# A Lysine-Lined Strand and a Tyrosine Loop: Antibody Edits Against a DUF2922 Domain

The most distinctive residue of this site is a tyrosine, set in a short loop that reads glycine, aspartate, tyrosine, proline. It offers an aromatic face on a surface otherwise dominated by positive charge, because the neighboring strands are studded with lysines. The target is a DUF2922 domain-containing protein from an uncultured Clostridium species, and the binder is an antibody Fv, a paired VH and VL.

Target sequence: MFEKVLVMTFTNGTGKKFSLKLKDLVEDLDQVALVEIMDTIIENEIFTVGDYPLIEKVKCELIATETTPFKVA

Starting binder: VH: QVQLQQSGAELVRPGASVTLSCKASGYGVVIHEIHWVKQTPVHGLEWIGTIDTDDGKTAYNQKFKGKAILTAGKSSSTAYMELRSLTSEDSAVYYCTGDDGSGWYWGQGTLVTVSA VL: DVVMTQTPLSLPVSLGDQASISCRSSQSLVDKYGFNLLHWYLQKPGQSPNLLIYKASKRFSGVPDRFSGSGSGTDFTLKISRVEAEDLGVYFCSQDYQLPATFGGGTKLEIK

Folding the sequences together gives this model.
Amino acid sequence: MFEKVLVMTFTNGTGKKFSLKLKDLVEDLDQVALVEIMDTIIENEIFTVGDYPLIEKVKCELIATETTPFKVA
Amino acid sequence: QVQLQQSGAELVRPGASVTLSCKASGYGVVIHEIHWVKQTPVHGLEWIGTIDTDDGKTAYNQKFKGKAILTAGKSSSTAYMELRSLTSEDSAVYYCTGDDGSGWYWGQGTLVTVSA
Amino acid sequence: DVVMTQTPLSLPVSLGDQASISCRSSQSLVDKYGFNLLHWYLQKPGQSPNLLIYKASKRFSGVPDRFSGSGSGTDFTLKISRVEAEDLGVYFCSQDYQLPATFGGGTKLEIK
Repeated sequence: MFEKVLVMTFTNGTGKKFSLKLKDLVEDLDQVALVEIMDTIIENEIFTVGDYPLIEKVKCELIATETTPFKVA
Repeated sequence: QVQLQQSGAELVRPGASVTLSCKASGYGVVIHEIHWVKQTPVHGLEWIGTIDTDDGKTAYNQKFKGKAILTAGKSSSTAYMELRSLTSEDSAVYYCTGDDGSGWYWGQGTLVTVSA
Repeated sequence: DVVMTQTPLSLPVSLGDQASISCRSSQSLVDKYGFNLLHWYLQKPGQSPNLLIYKASKRFSGVPDRFSGSGSGTDFTLKISRVEAEDLGVYFCSQDYQLPATFGGGTKLEIK
């Protein structure tokens, strides 16, 4: 079983880090597109967490998980 | 929204160590700042420390330095607290909390009983 | 450390009464955005604390409107307009403006 999760990490106005997870069905986006998405989130204040805007990009990661079942009989 | 699931109750002997776990679950917003709180009838609620589960950075209440050690799992979904050199004064309910900027969400608590 | 002083320690009431709980901090809890980083929790018997009011006056999702918070800076109040049996328990104020985070000593709301 194979899963991909896109994780975008930001800081808010108090300096605390938060991540937005997008699971499954994420198209392969290049770095330019990912940066533009994150910039749009910040610039337009599309998300607030606890009434504080996200203000700075920290990182963007794709976490891929592969489950290989093992037979025991 | 955010759910914190803590490990089960512990019955331990003086001088031992115990490690408690706290697992965050949910989709959407991931909270990285996890706090640990001790509750006893005598002292009420006492903040132990915090960890950023993304990078492992910690801050401790001076009262608990050397007693508590906070770590984070590789997946950033689990935080751990090791309590060292247990004494009867360490018997308490221990909570983990998450801070989404609105206030704290609390786990269900883990009872630690230190008994000879 | 920020000292949180909560009064009263015990608040006996009859169901339907109004209840009022005070919390004072040893320094201002106002952040650079103008929010008061003072929060109220209810711990019902056998449960963990549950958030009621955050940032002094904002009701958490699902909290009945009979709960209200007010105050700013160093002086804060939690009011319950009509106490119901499900409201019984211990109320705590807390601050996370400055580490270590600190808590009031609690107010036990109980039936006369």

In this numbering, which runs sequentially along each chain, the loop is G50, D51, Y52 and P53, and the lysines include K16, K17, K21, K23 and K59. Binder residues carry the prefix H: or L: for heavy or light chain; target residues carry none.

The starting binder answered the lysines with heavy-chain acids: H:E33, H:D52, H:D54, H:D55 and H:D99 all formed salt bridges. Its light chain covered the loop, with L:Y33 and L:F35 against Y52 and L:K55 and L:K58 paired with D51. Each candidate below was compared with the reference, meaning the best design so far. Both the structures and the verdicts are computed predictions; no binding was measured.

## H:G28→S with H:D100→E

This candidate changed CDR-H1 and CDR-H3 together. Should the binder carry H:G28→S and H:D100→E, its affinity for the target was predicted to hold steady, so the reference stayed as it was. At position 28, serine kept the glycine's backbone-to-backbone hydrogen bond with K21. At position 100, aspartate had made a similar bond with G50, whereas glutamate only came near F18, V49 and G50. H:V29 also lost its packing on F18. Both replacements were conservative, one in size and the other in charge, which may be why so little changed.

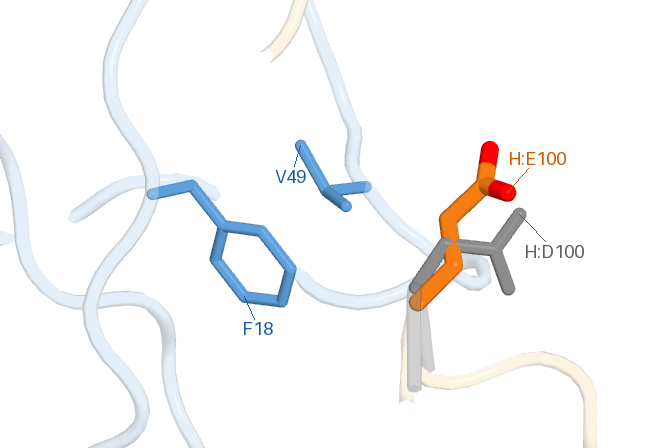
Close-up of H:D100→E, with the old side chain in gray, the new one in orange and target residues F18 and V49 in blue. In every panel, a dashed line is a polar contact in that particular model; a bond that most other predictions lack is treated as absent in the text.

## H:D55→W, H:D99→Q and H:D100→F

Here three heavy-chain aspartates were replaced at once, one in CDR-H2 and two in CDR-H3. The variant was predicted to lose affinity for the target, and the reference was retained. Before the change, H:D55 formed a salt bridge with K17, H:D99 formed one with K16, and H:D100 held G50 through the backbone. None of the three new side chains was placed clearly enough to read its contacts. A likely reason for the loss is charge: tryptophan, glutamine and phenylalanine cannot form salt bridges with lysines. The share owed to each position remains unknown.

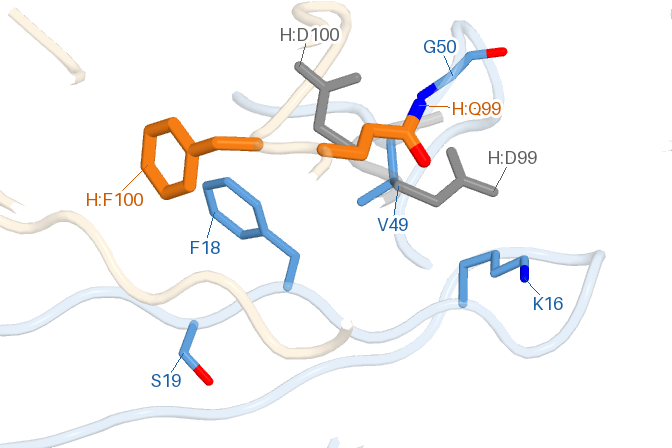
Close-up of H:D100→F and H:D99→Q near target residues K16, F18, S19, V49 and G50.

## L:F35→Y

This single replacement in CDR-L1 added a hydroxyl to an aromatic ring. The L:F35→Y mutant was expected to bind the target more avidly than the reference, and it became the new reference. The phenylalanine had packed on D51 and Y52; the tyrosine showed no lasting contact in this model, and the whole pose shifted. H:H32 gained a backbone bond with K17, while H:D100 gained a backbone hydrogen bond to N12 and packing on F18, giving up its bond with G50. L:D31 and L:Y33 lost hydrogen bonds to Y52 and G13. The contacts at position 35 do not explain the gain, which may have come through the new pose.

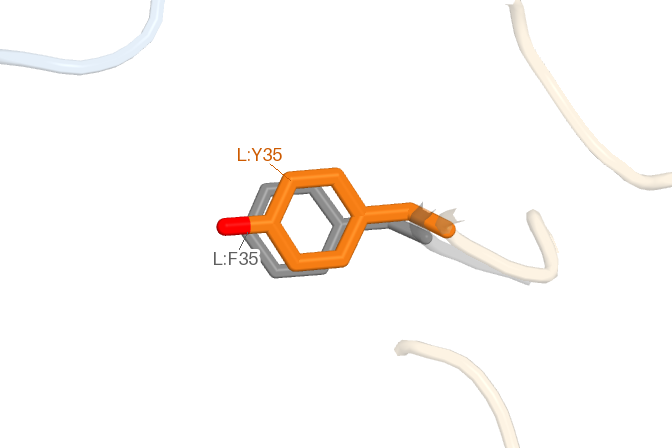
Close-up of L:F35→Y, with the old binder laid onto the new pose and no target residue close enough to be drawn.

## H:G28→Y, H:V29→L and L:A101→L

Two neighbors in CDR-H1 changed along with one residue in CDR-L3. Once this variant was adopted, the binder was predicted to bind the target more tightly, and all three replacements were carried forward. Glycine 28 had merely been near S19, L20 and K21; tyrosine formed a backbone-to-backbone hydrogen bond with K21. Leucine 29 kept valine's packing on F18 and V49 but not on L20. Neither residue at L:101 held a steady contact. Nearby, H:Y27 gained packing on K23, while H:D54 lost its packing on K17. Larger side chains in CDR-H1 may suit this strand, but the three changes cannot be separated.

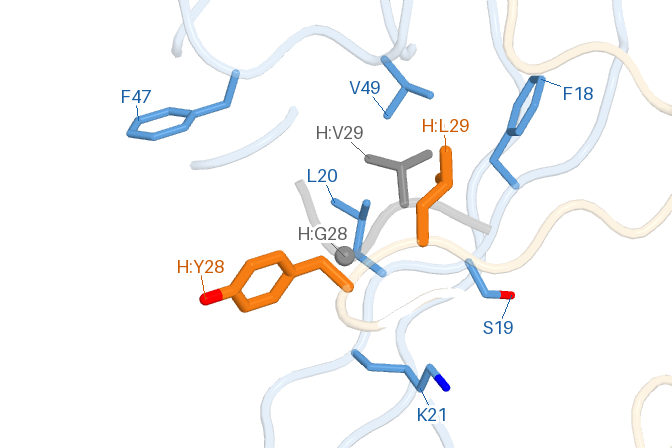
Close-up of H:V29→L and H:G28→Y with target residues F18, S19, L20, K21, F47 and V49.

## H:G101→L with L:Y33→K

This candidate put a bulky side chain in CDR-H3 and a charged one in CDR-L1. On this prediction, the pair would make binding much weaker, so neither was kept. H:G101 had formed a backbone-to-backbone bond with D51; leucine instead packed on K16, F18, V49 and Y52. L:Y33 had packed on G13, Y52 and P53, and lysine kept only Y52 while gaining a hydrogen bond to the D51 backbone. L:K32 and L:Y35 lost their backbone-directed bonds to G13 and D51. The added leucine contacts evidently did not compensate, perhaps because its bulk disturbed a spot that had held only glycine.

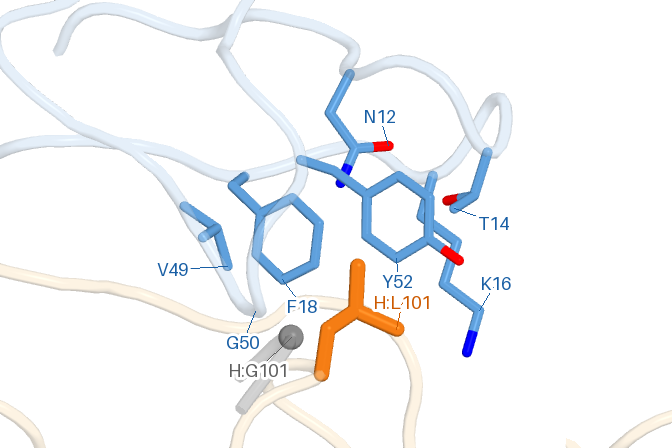
Close-up of H:G101→L with target residues N12, T14, K16, F18, V49, G50 and Y52.

## H:D52→E with H:S102→T

Both replacements, in CDR-H2 and CDR-H3, preserved the chemical type of the side chain. Should the binder carry them, its affinity for the target was predicted to hold steady, and the reference did not change. H:D52 had a salt bridge with K17, which glutamate only approached. H:S102 had hydrogen bonds to both the backbone and side chain of D51; threonine merely neared G50. The salt bridge between H:D99 and K16 also disappeared, while H:Y27 gained a backbone bond to K23 and L:K55 a hydrogen bond to Y52. The contacts alone would suggest a loss; retained charge at 52 and a retained hydroxyl at 102 may have softened it.

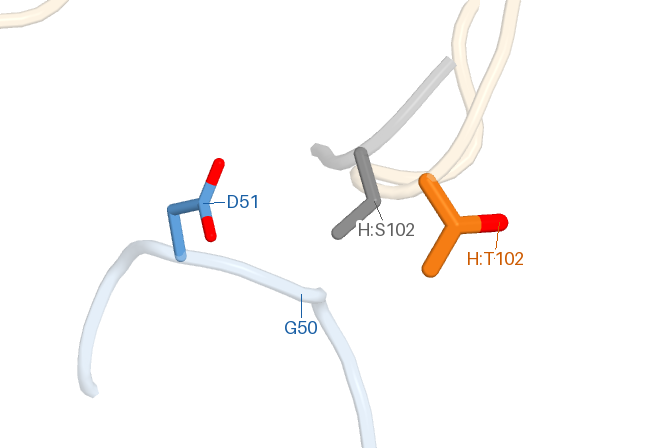
Close-up of H:S102→T with target residues G50 and D51.

## L:K55→Y with L:K58→R

Two CDR-L2 lysines facing D51 were replaced here. The variant was predicted to lose affinity for the target, leaving the reference in place. L:K55 had packed on D51 and Y52 and formed a salt bridge with D51; tyrosine packed on Y52 alone. Arginine at L:58 kept the salt bridge that lysine had made. Elsewhere, H:Y27 lost its packing on K23 and H:G101 its backbone bond with D51. The missing positive charge at L:55 is a plausible contributor, since D51 is acidic, though the two edits were tried together.

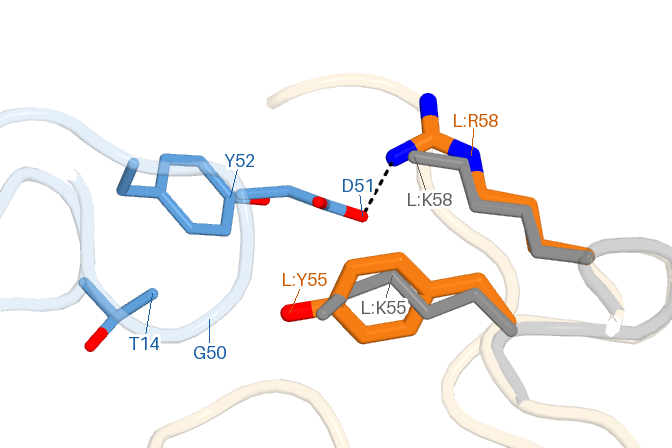
Close-up of L:K55→Y and L:K58→R, with the old binder laid onto the new pose and target residues T14, G50, D51 and Y52.

## H:S102→R with L:K55→R

This candidate placed arginines in CDR-H3 and CDR-L2. The double mutant was expected to bind the target far less avidly than the reference, and it was set aside. Arginine at L:55 preserved the salt bridge with D51 and the packing on Y52. At H:102, the serine's two hydrogen bonds to D51 gave way to packing on G50. H:G101 and L:Y35 also lost their bonds to D51, and H:Y27 let go of K23. Arginine's size at H:102 may be the problem, since its charge should not repel D51, but the pairing prevents a firm assignment.

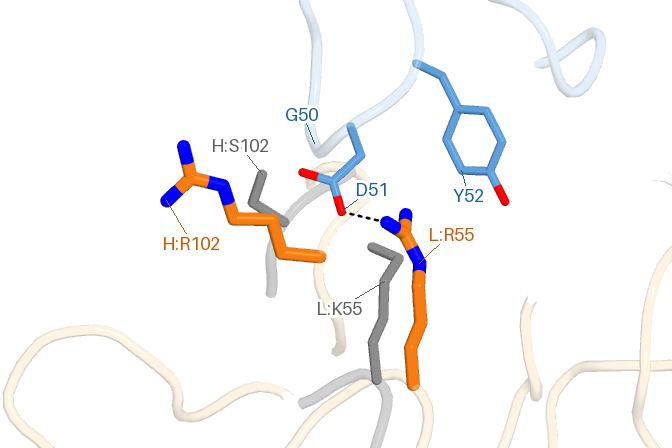
Close-up of L:K55→R and H:S102→R with target residues G50, D51 and Y52.

## H:L29→F, H:D100→S and L:D96→S

These replacements touched CDR-H1, CDR-H3 and CDR-L3. Once the variant was adopted, the binder was predicted to bind the target more loosely, so the earlier residues remained. Phenylalanine at H:29 packed on L20 and V49, giving up leucine's contact with F18. H:D100 and its serine replacement both sat only near F18, V49 and G50. L:D96 had hovered near K16, and serine had no steady contact. H:V30 also lost packing on S19. Removing two negative charges near a lysine-rich surface may have contributed, alongside the altered packing at H:29.

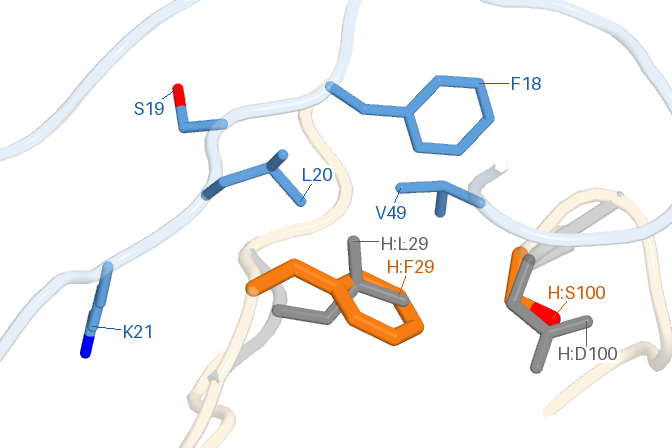
Close-up of H:L29→F and H:D100→S with target residues F18, S19, L20, K21 and V49.

## H:D52→R

This CDR-H2 replacement, tried alone, reversed a charge. On this prediction, H:D52→R would make binding weaker, and aspartate was retained. The aspartate had formed a salt bridge with K17, while arginine found no steady partner. The salt bridges from H:E33 to K16 and from H:D54 to K59 disappeared as well, as did H:Y27's packing on K23. The probable reason is repulsion between the new positive charge and the nearby lysines.

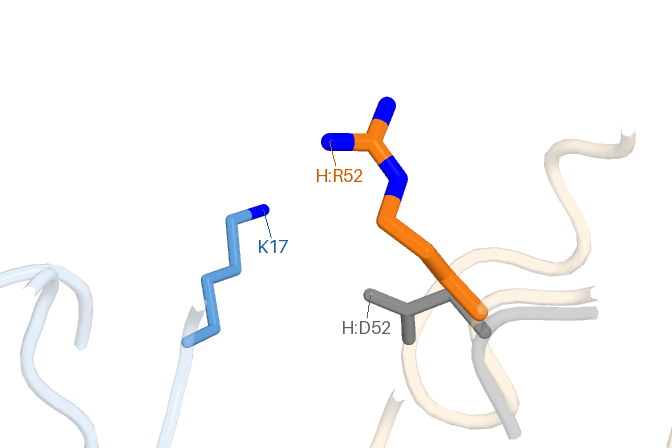
Close-up of H:D52→R with target residue K17.

## H:D54→Y with H:D55→I

Two adjacent CDR-H2 acids became uncharged side chains. Should the binder carry both replacements, its affinity for the target was predicted to fall, so the reference was unchanged. H:D54 had salt bridges with K17 and K59, although it also lay near the like-charged E61. Tyrosine traded these for packing on T9, K17, V58 and K59. H:D55 had its own salt bridge with K17; isoleucine had no steady contact. The broader packing did not make up for what was lost, probably because two acids had been removed from among lysines.

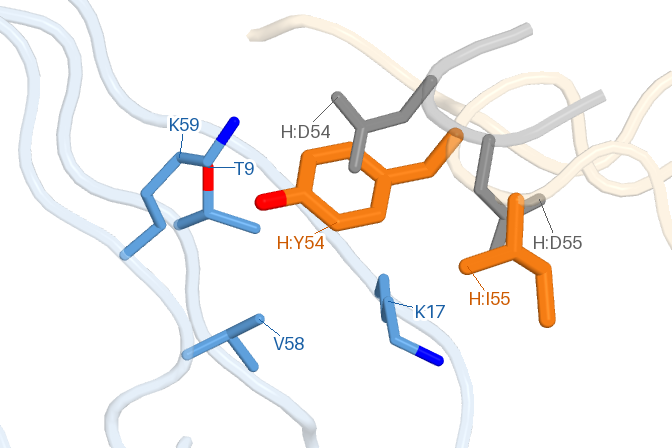
Close-up of H:D54→Y and H:D55→I with target residues T9, K17, V58 and K59.

## H:D54→T, L:K32→T and L:Y33→P

This candidate altered CDR-H2 and two neighbors in CDR-L1. The variant was predicted to lose affinity for the target, and none of its changes was kept. Threonine at H:54 packed on K17 but could not replace aspartate's salt bridges with K17 and K59. L:K32 had made a hydrogen bond to the G13 backbone, and L:Y33 had packed on G13, Y52 and P53; their replacements had no steady contacts. Lost charge at H:54 and a lost aromatic ring at L:33 are both reasonable suspects, but their effects were not separated.

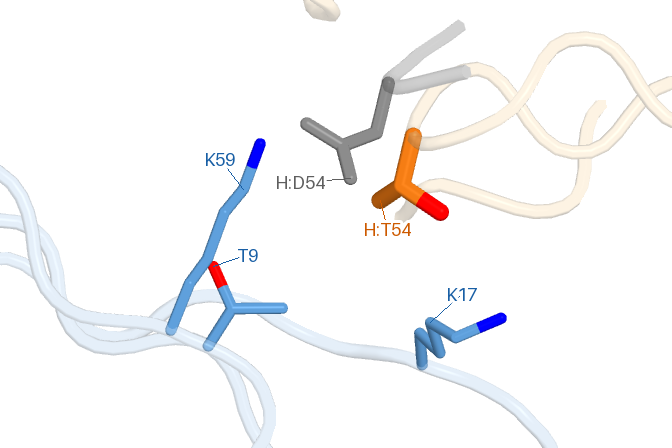
Close-up of H:D54→T with target residues T9, K17 and K59.

## H:V30→T with H:S102→N

One change fell in CDR-H1 and the other in CDR-H3. The double mutant was expected to bind the target less avidly than the reference, which therefore stood. Threonine kept the backbone-to-backbone bond between H:30 and S19 but lost valine's packing on S19 and K21. Asparagine at H:102 only approached G50, without serine's hydrogen bonds to D51. H:G101 and L:Y35 also lost their bonds to D51, and H:D99 its salt bridge with K16. The weakened hold on D51 offers one explanation, although H:V30→T may have contributed.

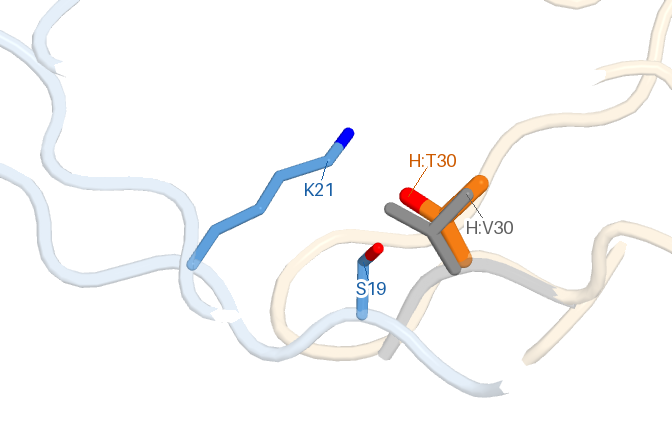
Close-up of H:V30→T with target residues S19 and K21.

## H:S102→P

Position 102 in CDR-H3 was changed by itself here. Once H:S102→P was adopted, the binder was predicted to bind the target more loosely, so serine stayed. Serine had hydrogen bonds to the backbone and side chain of D51; proline packed on G50 instead. H:G101 and L:Y35 lost their bonds to D51, and L:Y33 its packing on P53. Proline's side chain has no hydroxyl with which to restore the lost hydrogen bonds, a likely reason for the decline.

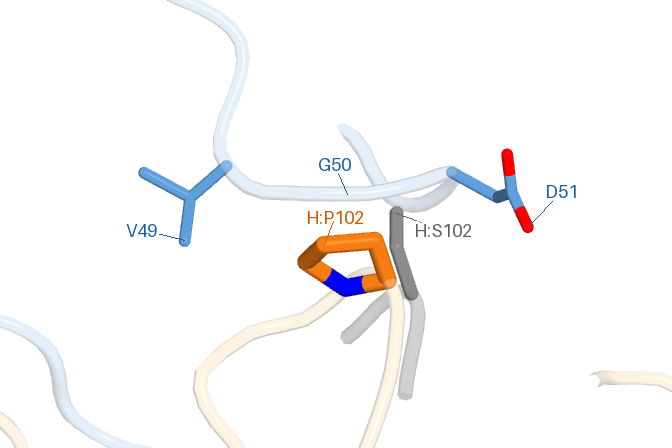
Close-up of H:S102→P with target residues V49, G50 and D51.

## H:D54→E with L:K58→N

This pair lengthened an acid in CDR-H2 and removed a charge in CDR-L2. On this prediction, the two together would make binding stronger, and both entered the reference. Glutamate preserved the salt bridges with K17 and K59 and added packing on both lysines. Asparagine at L:58 gave up lysine's salt bridge with D51 and had no steady contact. H:H32 gained a backbone bond with K17 and packing on S19, while H:D52 lost its salt bridge with K17. The longer acidic side chain at H:54 probably helped, but the effect of L:K58→N was not isolated.

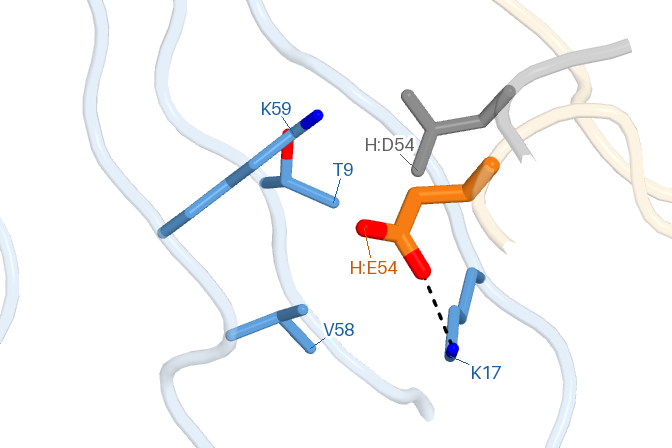
Close-up of H:D54→E with target residues T9, K17, V58 and K59.

## H:Y27→H with L:D31→N

These replacements were in CDR-H1 and CDR-L1. Should the binder carry both, its affinity for the target was predicted to fall, and the reference was left alone. H:Y27 had packed on K23; histidine only came near K21 and K23. Asparagine at L:31 retained aspartate's hydrogen bond to Y52. Histidine's smaller ring may cover the lysine less well, though the lost charge at L:31 could also matter.

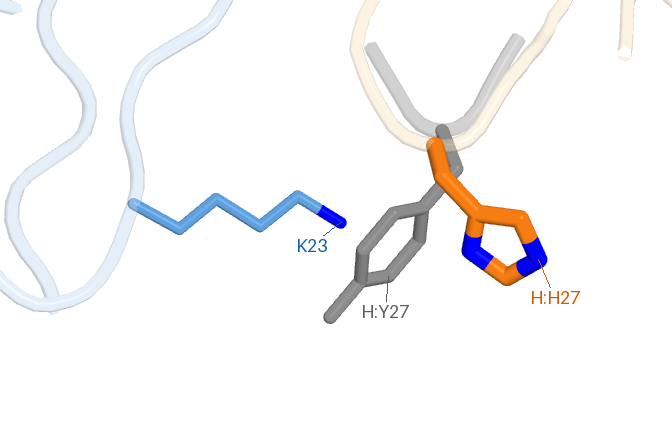
Close-up of H:Y27→H with target residue K23.

## H:W104→P with L:Y35→T

This candidate removed an aromatic side chain from each chain, in CDR-H3 and CDR-L1. The variant was predicted to lose a great deal of affinity for the target, so both aromatic residues were retained. H:W104 had only neared K16, and proline had no steady contact. L:Y35 had packed on D51 and Y52 and made a hydrogen bond to the D51 backbone; threonine just approached Y52. H:S102 also lost its hydrogen bonds to D51. Threonine has a hydroxyl but no ring, which may explain part of the loss beside Y52; the contribution of H:W104→P is unclear.

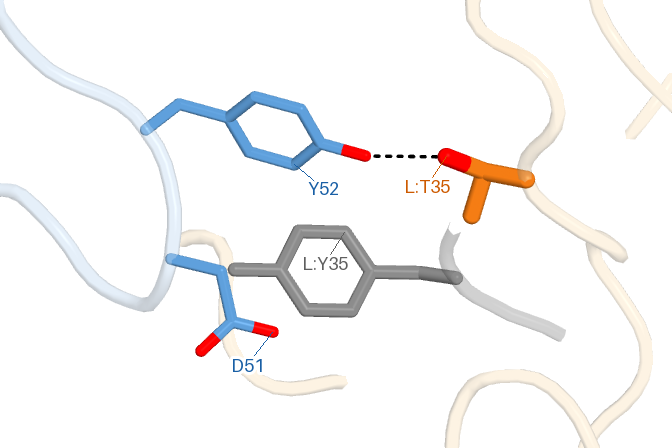
Close-up of L:Y35→T with target residues D51 and Y52.

## The resulting binder

The best design overall was the reference carrying H:G28→Y, H:V29→L, H:D54→E, L:F35→Y, L:K58→N and L:A101→L. It was predicted to bind far better than the starting binder, with moderate confidence in its modelled interface.

Final binder: VH: QVQLQQSGAELVRPGASVTLSCKASGYYLVIHEIHWVKQTPVHGLEWIGTIDTEDGKTAYNQKFKGKAILTAGKSSSTAYMELRSLTSEDSAVYYCTGDDGSGWYWGQGTLVTVSA VL: DVVMTQTPLSLPVSLGDQASISCRSSQSLVDKYGYNLLHWYLQKPGQSPNLLIYKASNRFSGVPDRFSGSGSGTDFTLKISRVEAEDLGVYFCSQDYQLPLTFGGGTKLEIK

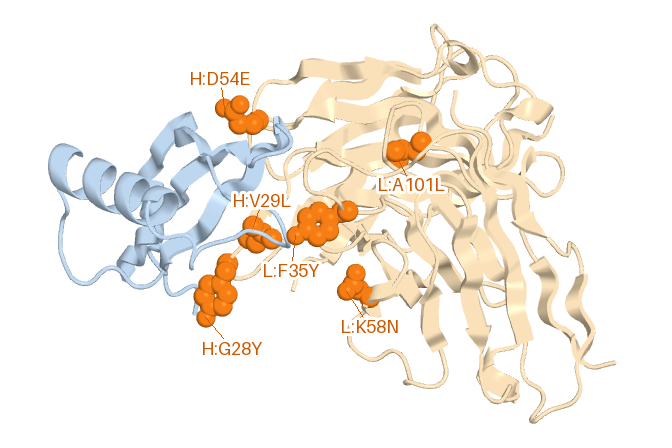
The whole final complex, with the target in pale blue, the binder in pale orange and the side chains that differ from the start shown as orange spheres.

## What this target wants from a binder

The predictions favor a heavy chain that meets the lysines with acids. H:54 is the clearest case: glutamate appeared in an improved candidate, while tyrosine and threonine appeared in weaker ones, always alongside other edits. H:52 should avoid positive charge, as the lone arginine replacement showed, though its exact salt bridge seems less essential. Keeping acids at H:55 and H:99 also looks prudent, but neither was tested alone.

CDR-H1 should lie along the strand from K17 to K23, with tyrosine at H:27 and H:28 and leucine at H:29. The evidence for each is shared with other changes.

Around D51 and Y52, small and aromatic residues have different jobs. H:102 favors serine: proline alone was worse, and arginine and asparagine did poorly in combinations, while threonine was tolerated. Glycine is the cautious choice at H:101. Tyrosine is favored at L:35, where it outdid phenylalanine on its own, and it remains the safer choice at L:33. Lysine is the safer choice at L:55, whereas L:58 can apparently do without its positive charge. Above all, the predictions advise against trading acids for neutral bulk beside the lysines, or crowding the loop at D51.